User: What is the target, and where does the binder sit?

Advisor: It is a toxin from Pseudomonadota, possibly just one domain of it. The binder, a nanobody, sits on a surface of strands, helices and loops that mixes hydrophobic and charged side chains. All structures and binding outcomes here come from prediction, not measurement.

User: These are the sequences, each numbered sequentially rather than by an antibody scheme.

Target: MSSFKLTVAAEEDLIRIYTEGVIAFGPEQASRYHQMLFQAFGFLADNPRAATVRPELTKDIRIHPTGTHIVLYTVRKQDILILRIRHQHEDWLDHD

Starting nanobody: EVQLVESGGGLVQAGGSLRLSCVASGITIKNSLVAWYRQPPGNERDWVATIYRGDPDYADSVKGRFTVSRDNAKNTLYLQMNSLEPEDTATYYCWDDKKDIWGQGTLVTVSS

The predicted pose of the binder on its target:
Amino acid sequence: MSSFKLTVAAEEDLIRIYTEGVIAFGPEQASRYHQMLFQAFGFLADNPRAATVRPELTKDIRIHPTGTHIVLYTVRKQDILILRIRHQHEDWLDHD
Amino acid sequence: EVQLVESGGGLVQAGGSLRLSCVASGITIKNSLVAWYRQPPGNERDWVATIYRGDPDYADSVKGRFTVSRDNAKNTLYLQMNSLEPEDTATYYCWDDKKDIWGQGTLVTVSS
């Protein structure tokens, strides 16, 4: 019964991460990283409460670090919804 | 300071309609993923809808009844709720991904 869905925003994040990865490290490394992200989504779908609830301000949005990124997601009745994938330690709150 | 303020909640009979507003200040929500959540009494906060660049998505329980939209000129997110049912009773919250902030909520009560 475990599954995940991605927002359009998260899909765009994945495309950007992949294309930047190809440019920086080549297609083989970018593909391995892409697979790792999808494995993380599957893990979170199977273990929806594995990530720590964020501090007091964001109790219903969960964050899971993976690789050099963080996965923001929310738990739904039958699945999880991947909201965004952002670079870890980047000033992501100020991005458009 | 950055702030989201929900309004438009109230008491409505089943089958009725309400339109909720979420006014943002201190940030521009035009390019944000913005969301509506609701918290029924005594329950956890549940996802209702998102909108990103004019692409809305909805929880199955509200598809066809609720419409999310955004007015960029007013920096405001809307939730049009039609055909309301008693199980839609909840405090409704908006959320913005850029600043990871919530509004304080607006209460919707649907009576039979």

Each variant is compared with the parent, the best design so far. What does R53N in CDR2 do?

Advisor: R53N scores below the parent. The binder's arginine forms a salt bridge with target E12, whereas the shorter, neutral asparagine only grazes it. Binder D55 gains contact with target V8, apparently too little to compensate.

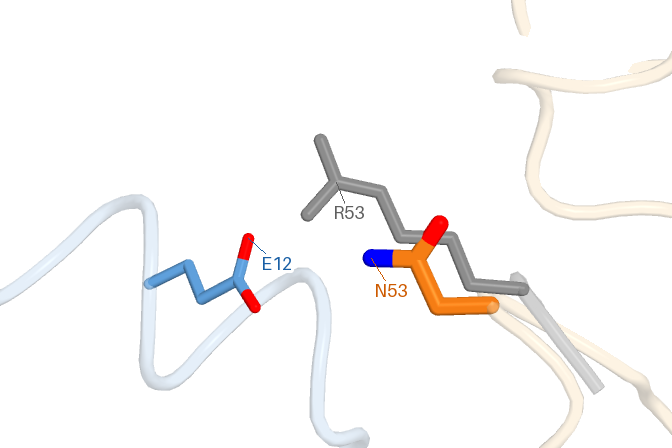
R53N near target E12, with the old side chain gray, the new one orange and target residues blue. Here and below, any dashes link polar atoms that lie close in one sampled model; the text goes by what most predictions agree on, which may be fewer bonds.

User: And R53H+D97S, in CDR2 and CDR3?

Advisor: This pair ranks worse. In the parent, binder R53 pairs with target E12, and binder D97 with target R84 and R86. Both replacements give up a full charge, but the variant cannot be placed reliably, and neither can be blamed alone.

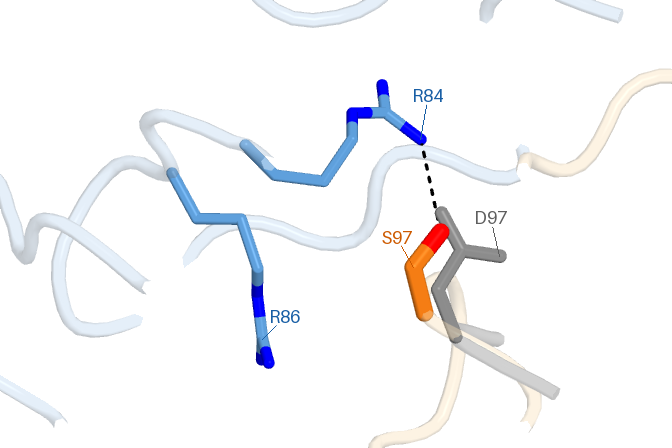
D97S with target R84 and R86.

User: What about D97I?

Advisor: D97I is predicted to be severely damaging. Isoleucine cannot reproduce the aspartate's salt bridges to target R84 and R86, and the docking becomes uncertain. Those arginines probably need an acidic partner.

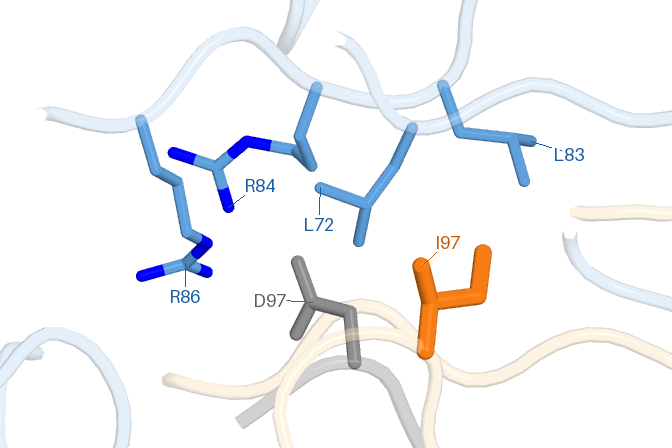
D97I laid onto the parent's pose, with target L72, L83, R84 and R86.

User: How does L33F in CDR1 fare?

Advisor: Predicted binding is stronger, and L33F becomes the parent. Leucine lies against target T7, A9 and L83; phenylalanine keeps A9 and L83 and trades T7 for R84. The broader ring may fill this patch better.

Elsewhere, binder D57 now meets target T7 and V8, hydrogen bonding to the V8 backbone. Binder E44 loses its salt bridge to target R49, binder W47 leaves target R76, and binder Y52 leaves target V8.

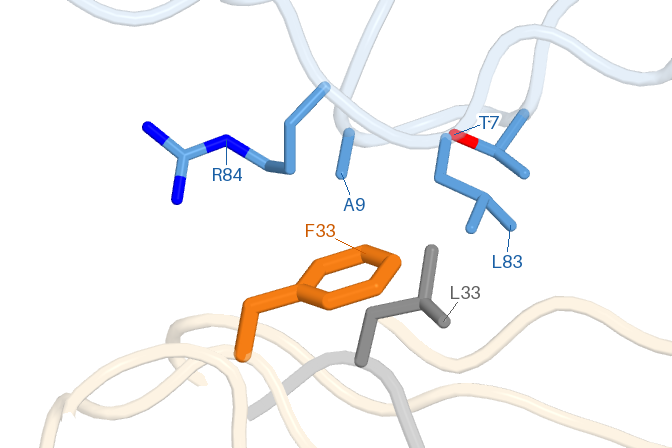
L33F among target T7, A9, L83 and R84.

User: What happens with D57A in CDR2?

Advisor: It scores far below the parent. Alanine has no side-chain oxygen to accept a hydrogen bond from the target's V8 backbone, and less reach toward T7. No dependable binding geometry emerges, suggesting that the aspartate is an anchor.

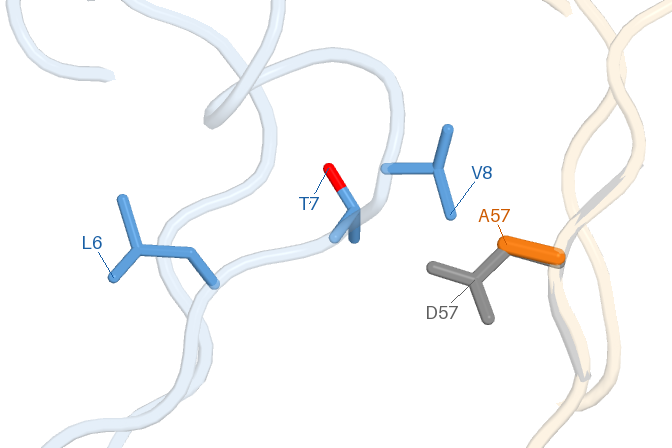
D57A superimposed on the parent's pose, beside target L6, T7 and V8.

User: And K30V in CDR1?

Advisor: K30V is predicted to be tolerated, with no real gain, so the parent stays. The lysine only brushes target D96, and valine finds no lasting partner. Binder K98 also loses contact with target W92, at no evident cost.

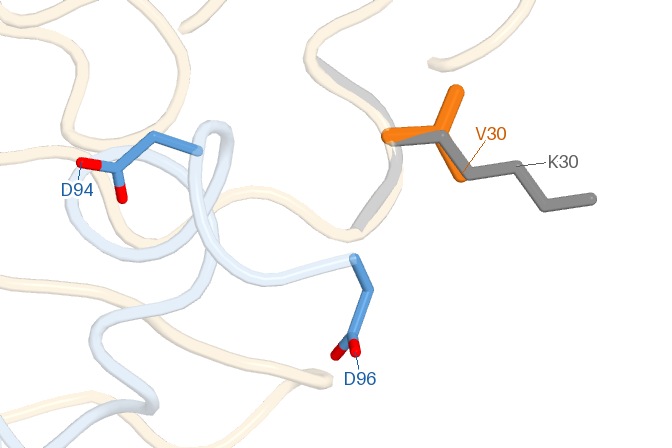
K30V with target D94 and D96.

User: What does D57L do?

Advisor: It ranks far worse. Leucine is close to aspartate in size but cannot make the hydrogen bond to target V8, and the model finds no convincing placement. Together with alanine, this suggests that hydrophobic contact cannot substitute for the polar group.

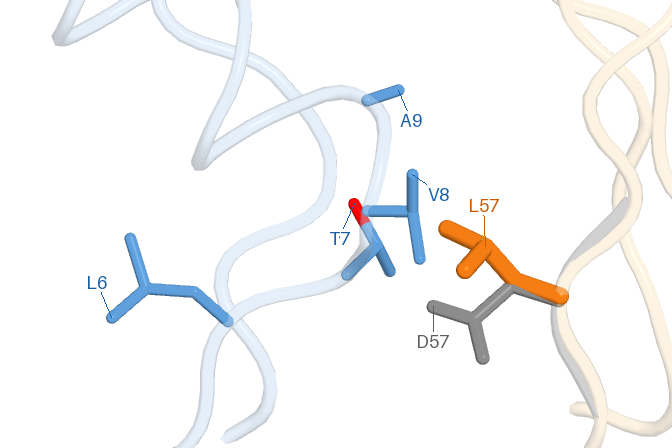
D57L overlaid on the parent's pose, near target L6, T7, V8 and A9.

User: How about T28A+W95M, in CDR1 and CDR3?

Advisor: Predicted binding is much weaker. Binder T28 hardly reaches target D94, while binder W95 rests against target I61 and L72. The variant's pose is unreliable. Losing the large ring is the likelier cause, but the replacements are not tested separately.

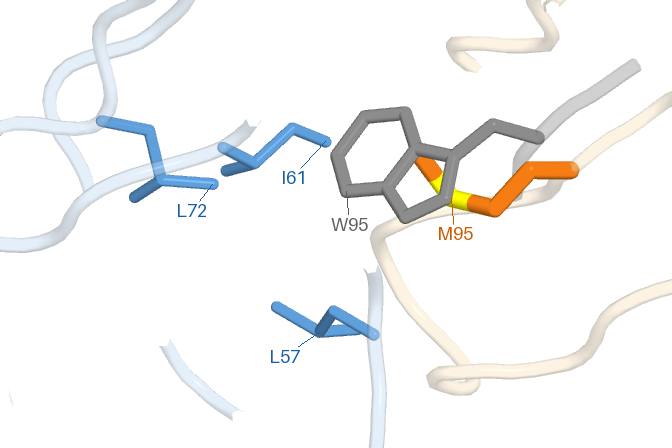
W95M with target L57, I61 and L72.

User: And D55S+D97E, in CDR2 and CDR3?

Advisor: The pair is predicted to be advantageous, and both replacements join L33F in the parent. Binder D55 only skims target V8, whereas serine hydrogen bonds to target E12 and removes a negative charge near it. Binder E97 keeps the salt bridges to target R84 and R86, and its longer chain also lies against those arginines and L72. Either replacement, or both, could explain the gain.

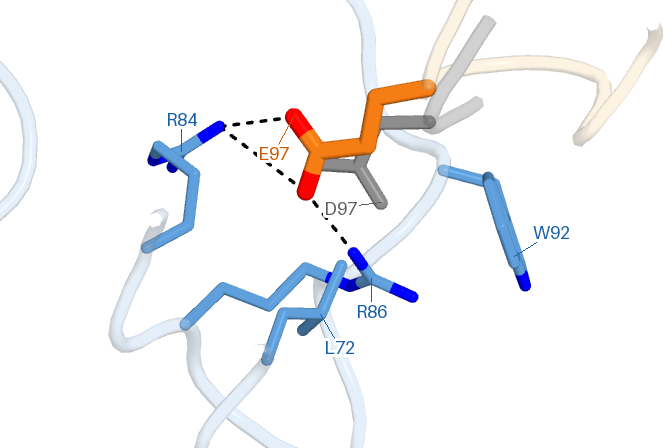
D97E with target L72, R84, R86 and W92.

User: What comes of D100N in CDR3?

Advisor: D100N scores level with the parent and is not kept. The aspartate has no consistent target partner in this parent. Asparagine touches target L57, but a small polar amide probably gains little from a leucine.

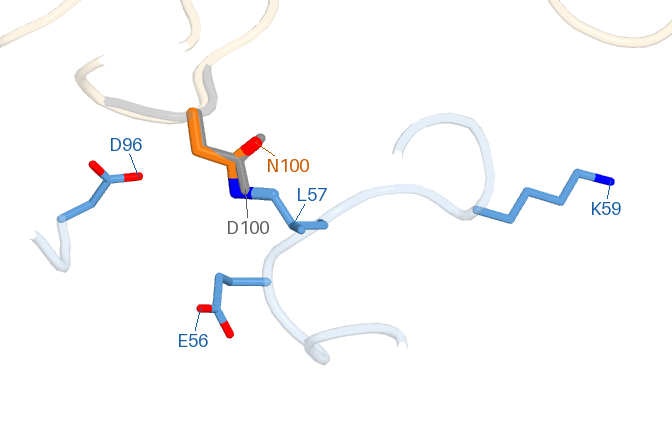
D100N near target E56, L57, K59 and D96.

User: And E97P in CDR3?

Advisor: This variant ranks far worse. Proline removes the carboxylate that pairs with target R84 and R86, shortens the chain that meets L72, and may distort the loop. As with isoleucine, the pose is left in doubt, consistent with a need for negative charge here.

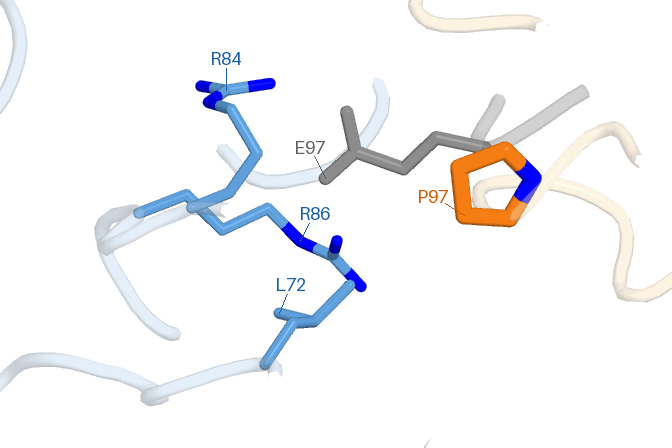
E97P laid onto the parent's pose, with target L72, R84 and R86.

User: How does D100M do?

Advisor: It scores above the parent and is carried forward. Where aspartate has no stable contact, methionine settles against target L57 and I63. A long, flexible, nonpolar chain seems to suit this patch better than aspartate or asparagine. Binder Y37 also gains contact with target T74, and binder E44 regains its salt bridge to target R49.

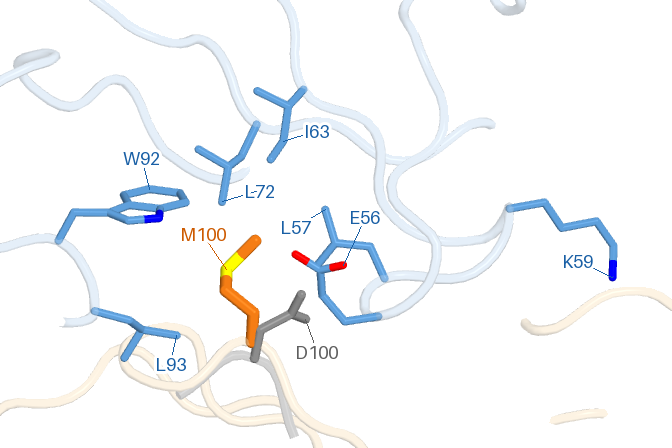
D100M among target residues including L57, I63, L72 and W92.

User: What about Y52L in CDR2?

Advisor: Predicted binding is essentially unchanged, so tyrosine stays. In this parent it contacts target A9 and R84 and hydrogen bonds to R84. Leucine keeps both contacts without that bond, and binder E44's bridge to target R49 drops out. Neither polar link appears essential.

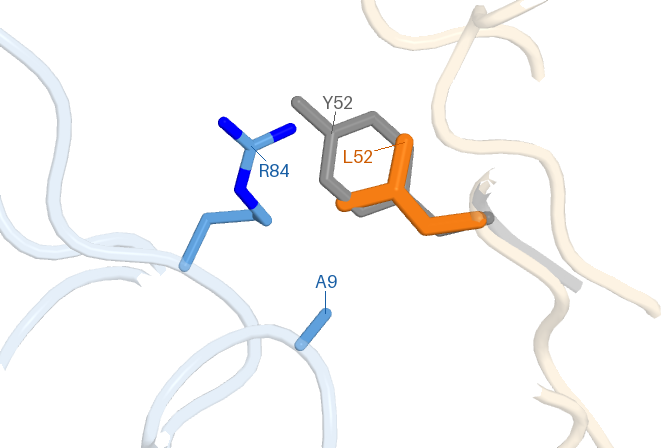
Y52L beside target A9 and R84.

User: And D57G?

Advisor: D57G is predicted to be highly damaging. Glycine loses the contacts with target T7 and V8, including the backbone hydrogen bond. Binder W102 also leaves target D60, and binder R45 comes near the similarly charged target K59. The missing hydrogen bond acceptor is a plausible cause shared with alanine and leucine.

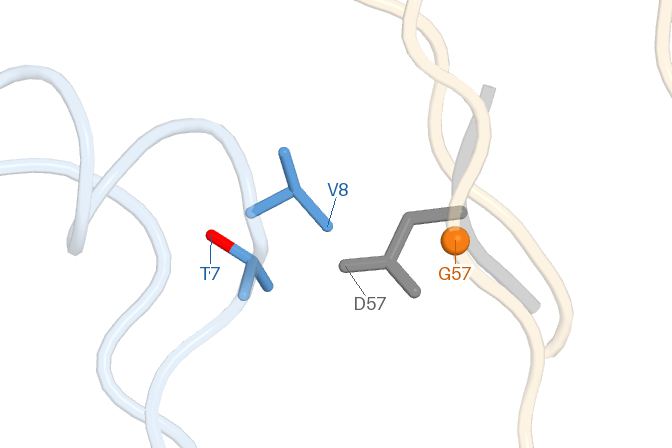
D57G beside target T7 and V8.

User: What does Y52V do?

Advisor: It ranks worse. Valine still touches target A9 but loses R84 altogether. Since leucine is tolerated, reaching R84 probably matters more than hydrogen bonding to it.

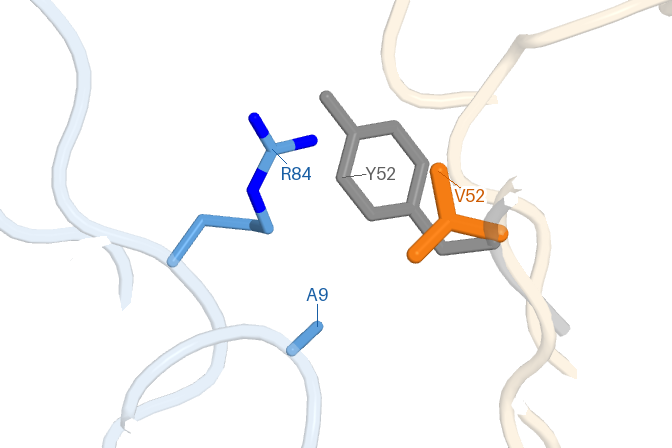
Y52V with target A9 and R84.

User: And F33W in CDR1?

Advisor: It scores far below the parent. Tryptophan keeps target L83 and R84 but loses A9, and the wider interface shifts. Binder R45 loses its salt bridge to target D60, which binder W102 also leaves and the acidic binder E44 approaches. Binder D57 loses target T7. New contacts, from binder W47 to target T7 and binder W102 to the target's T58 backbone, do not compensate. The double ring is probably too bulky.

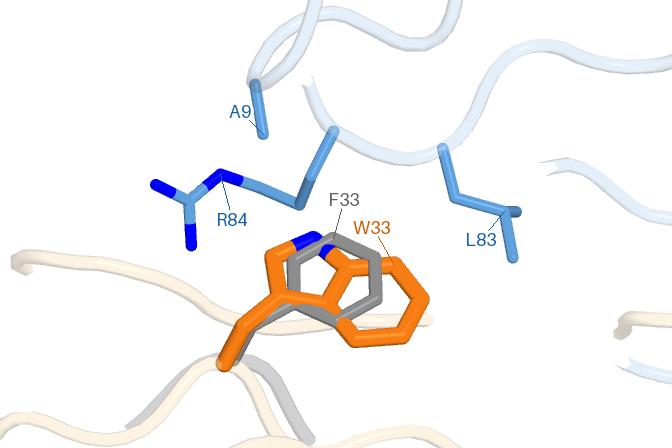
F33W with target A9, L83 and R84.

User: Which design is best overall?

Advisor: L33F+D55S+D97E+D100M, which ranks far better than the start and has a confidently predicted interface.

Its sequence: EVQLVESGGGLVQAGGSLRLSCVASGITIKNSFVAWYRQPPGNERDWVATIYRGSPDYADSVKGRFTVSRDNAKNTLYLQMNSLEPEDTATYYCWDEKKMIWGQGTLVTVSS

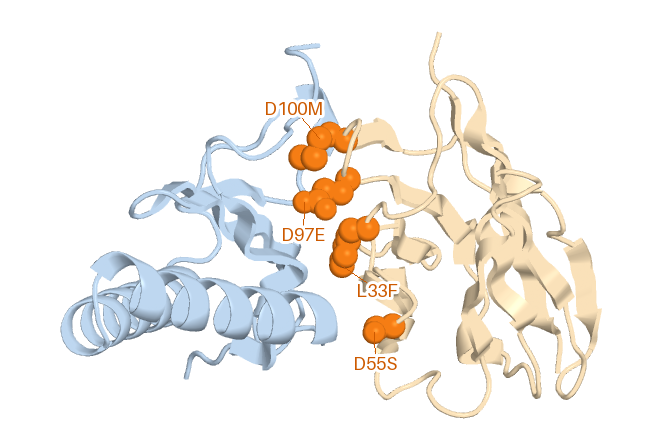
The final complex, with the target pale blue, the binder pale orange and side chains that differ from the start as orange spheres.

User: So what does this target want from a binder?

Advisor: The predictions favor acidic anchors alongside well-fitted hydrophobic side chains. They favor aspartate at binder 57 for the target's V8 backbone, and an acid at binder 97 for target R84 and R86, though glutamate's advantage there is not separated from D55S. Phenylalanine suits binder 33, against target A9, L83 and R84, and methionine suits binder 100, against target L57 and I63. Binder 52 does best with enough length to reach target R84, as tyrosine and leucine have.

Binder R53 is worth keeping, judging from the starting design, and probably W95 too, against target L57 and I61. In the framework, binder Y37, R45, W47 and W102 together cover target D60, I61, T74 and L81, though none is varied. Binder 30 appears permissive.

The predictions argue against nonpolar residues at binder 57 or 97, a side chain as short as valine at 52, and one as large as tryptophan at 33.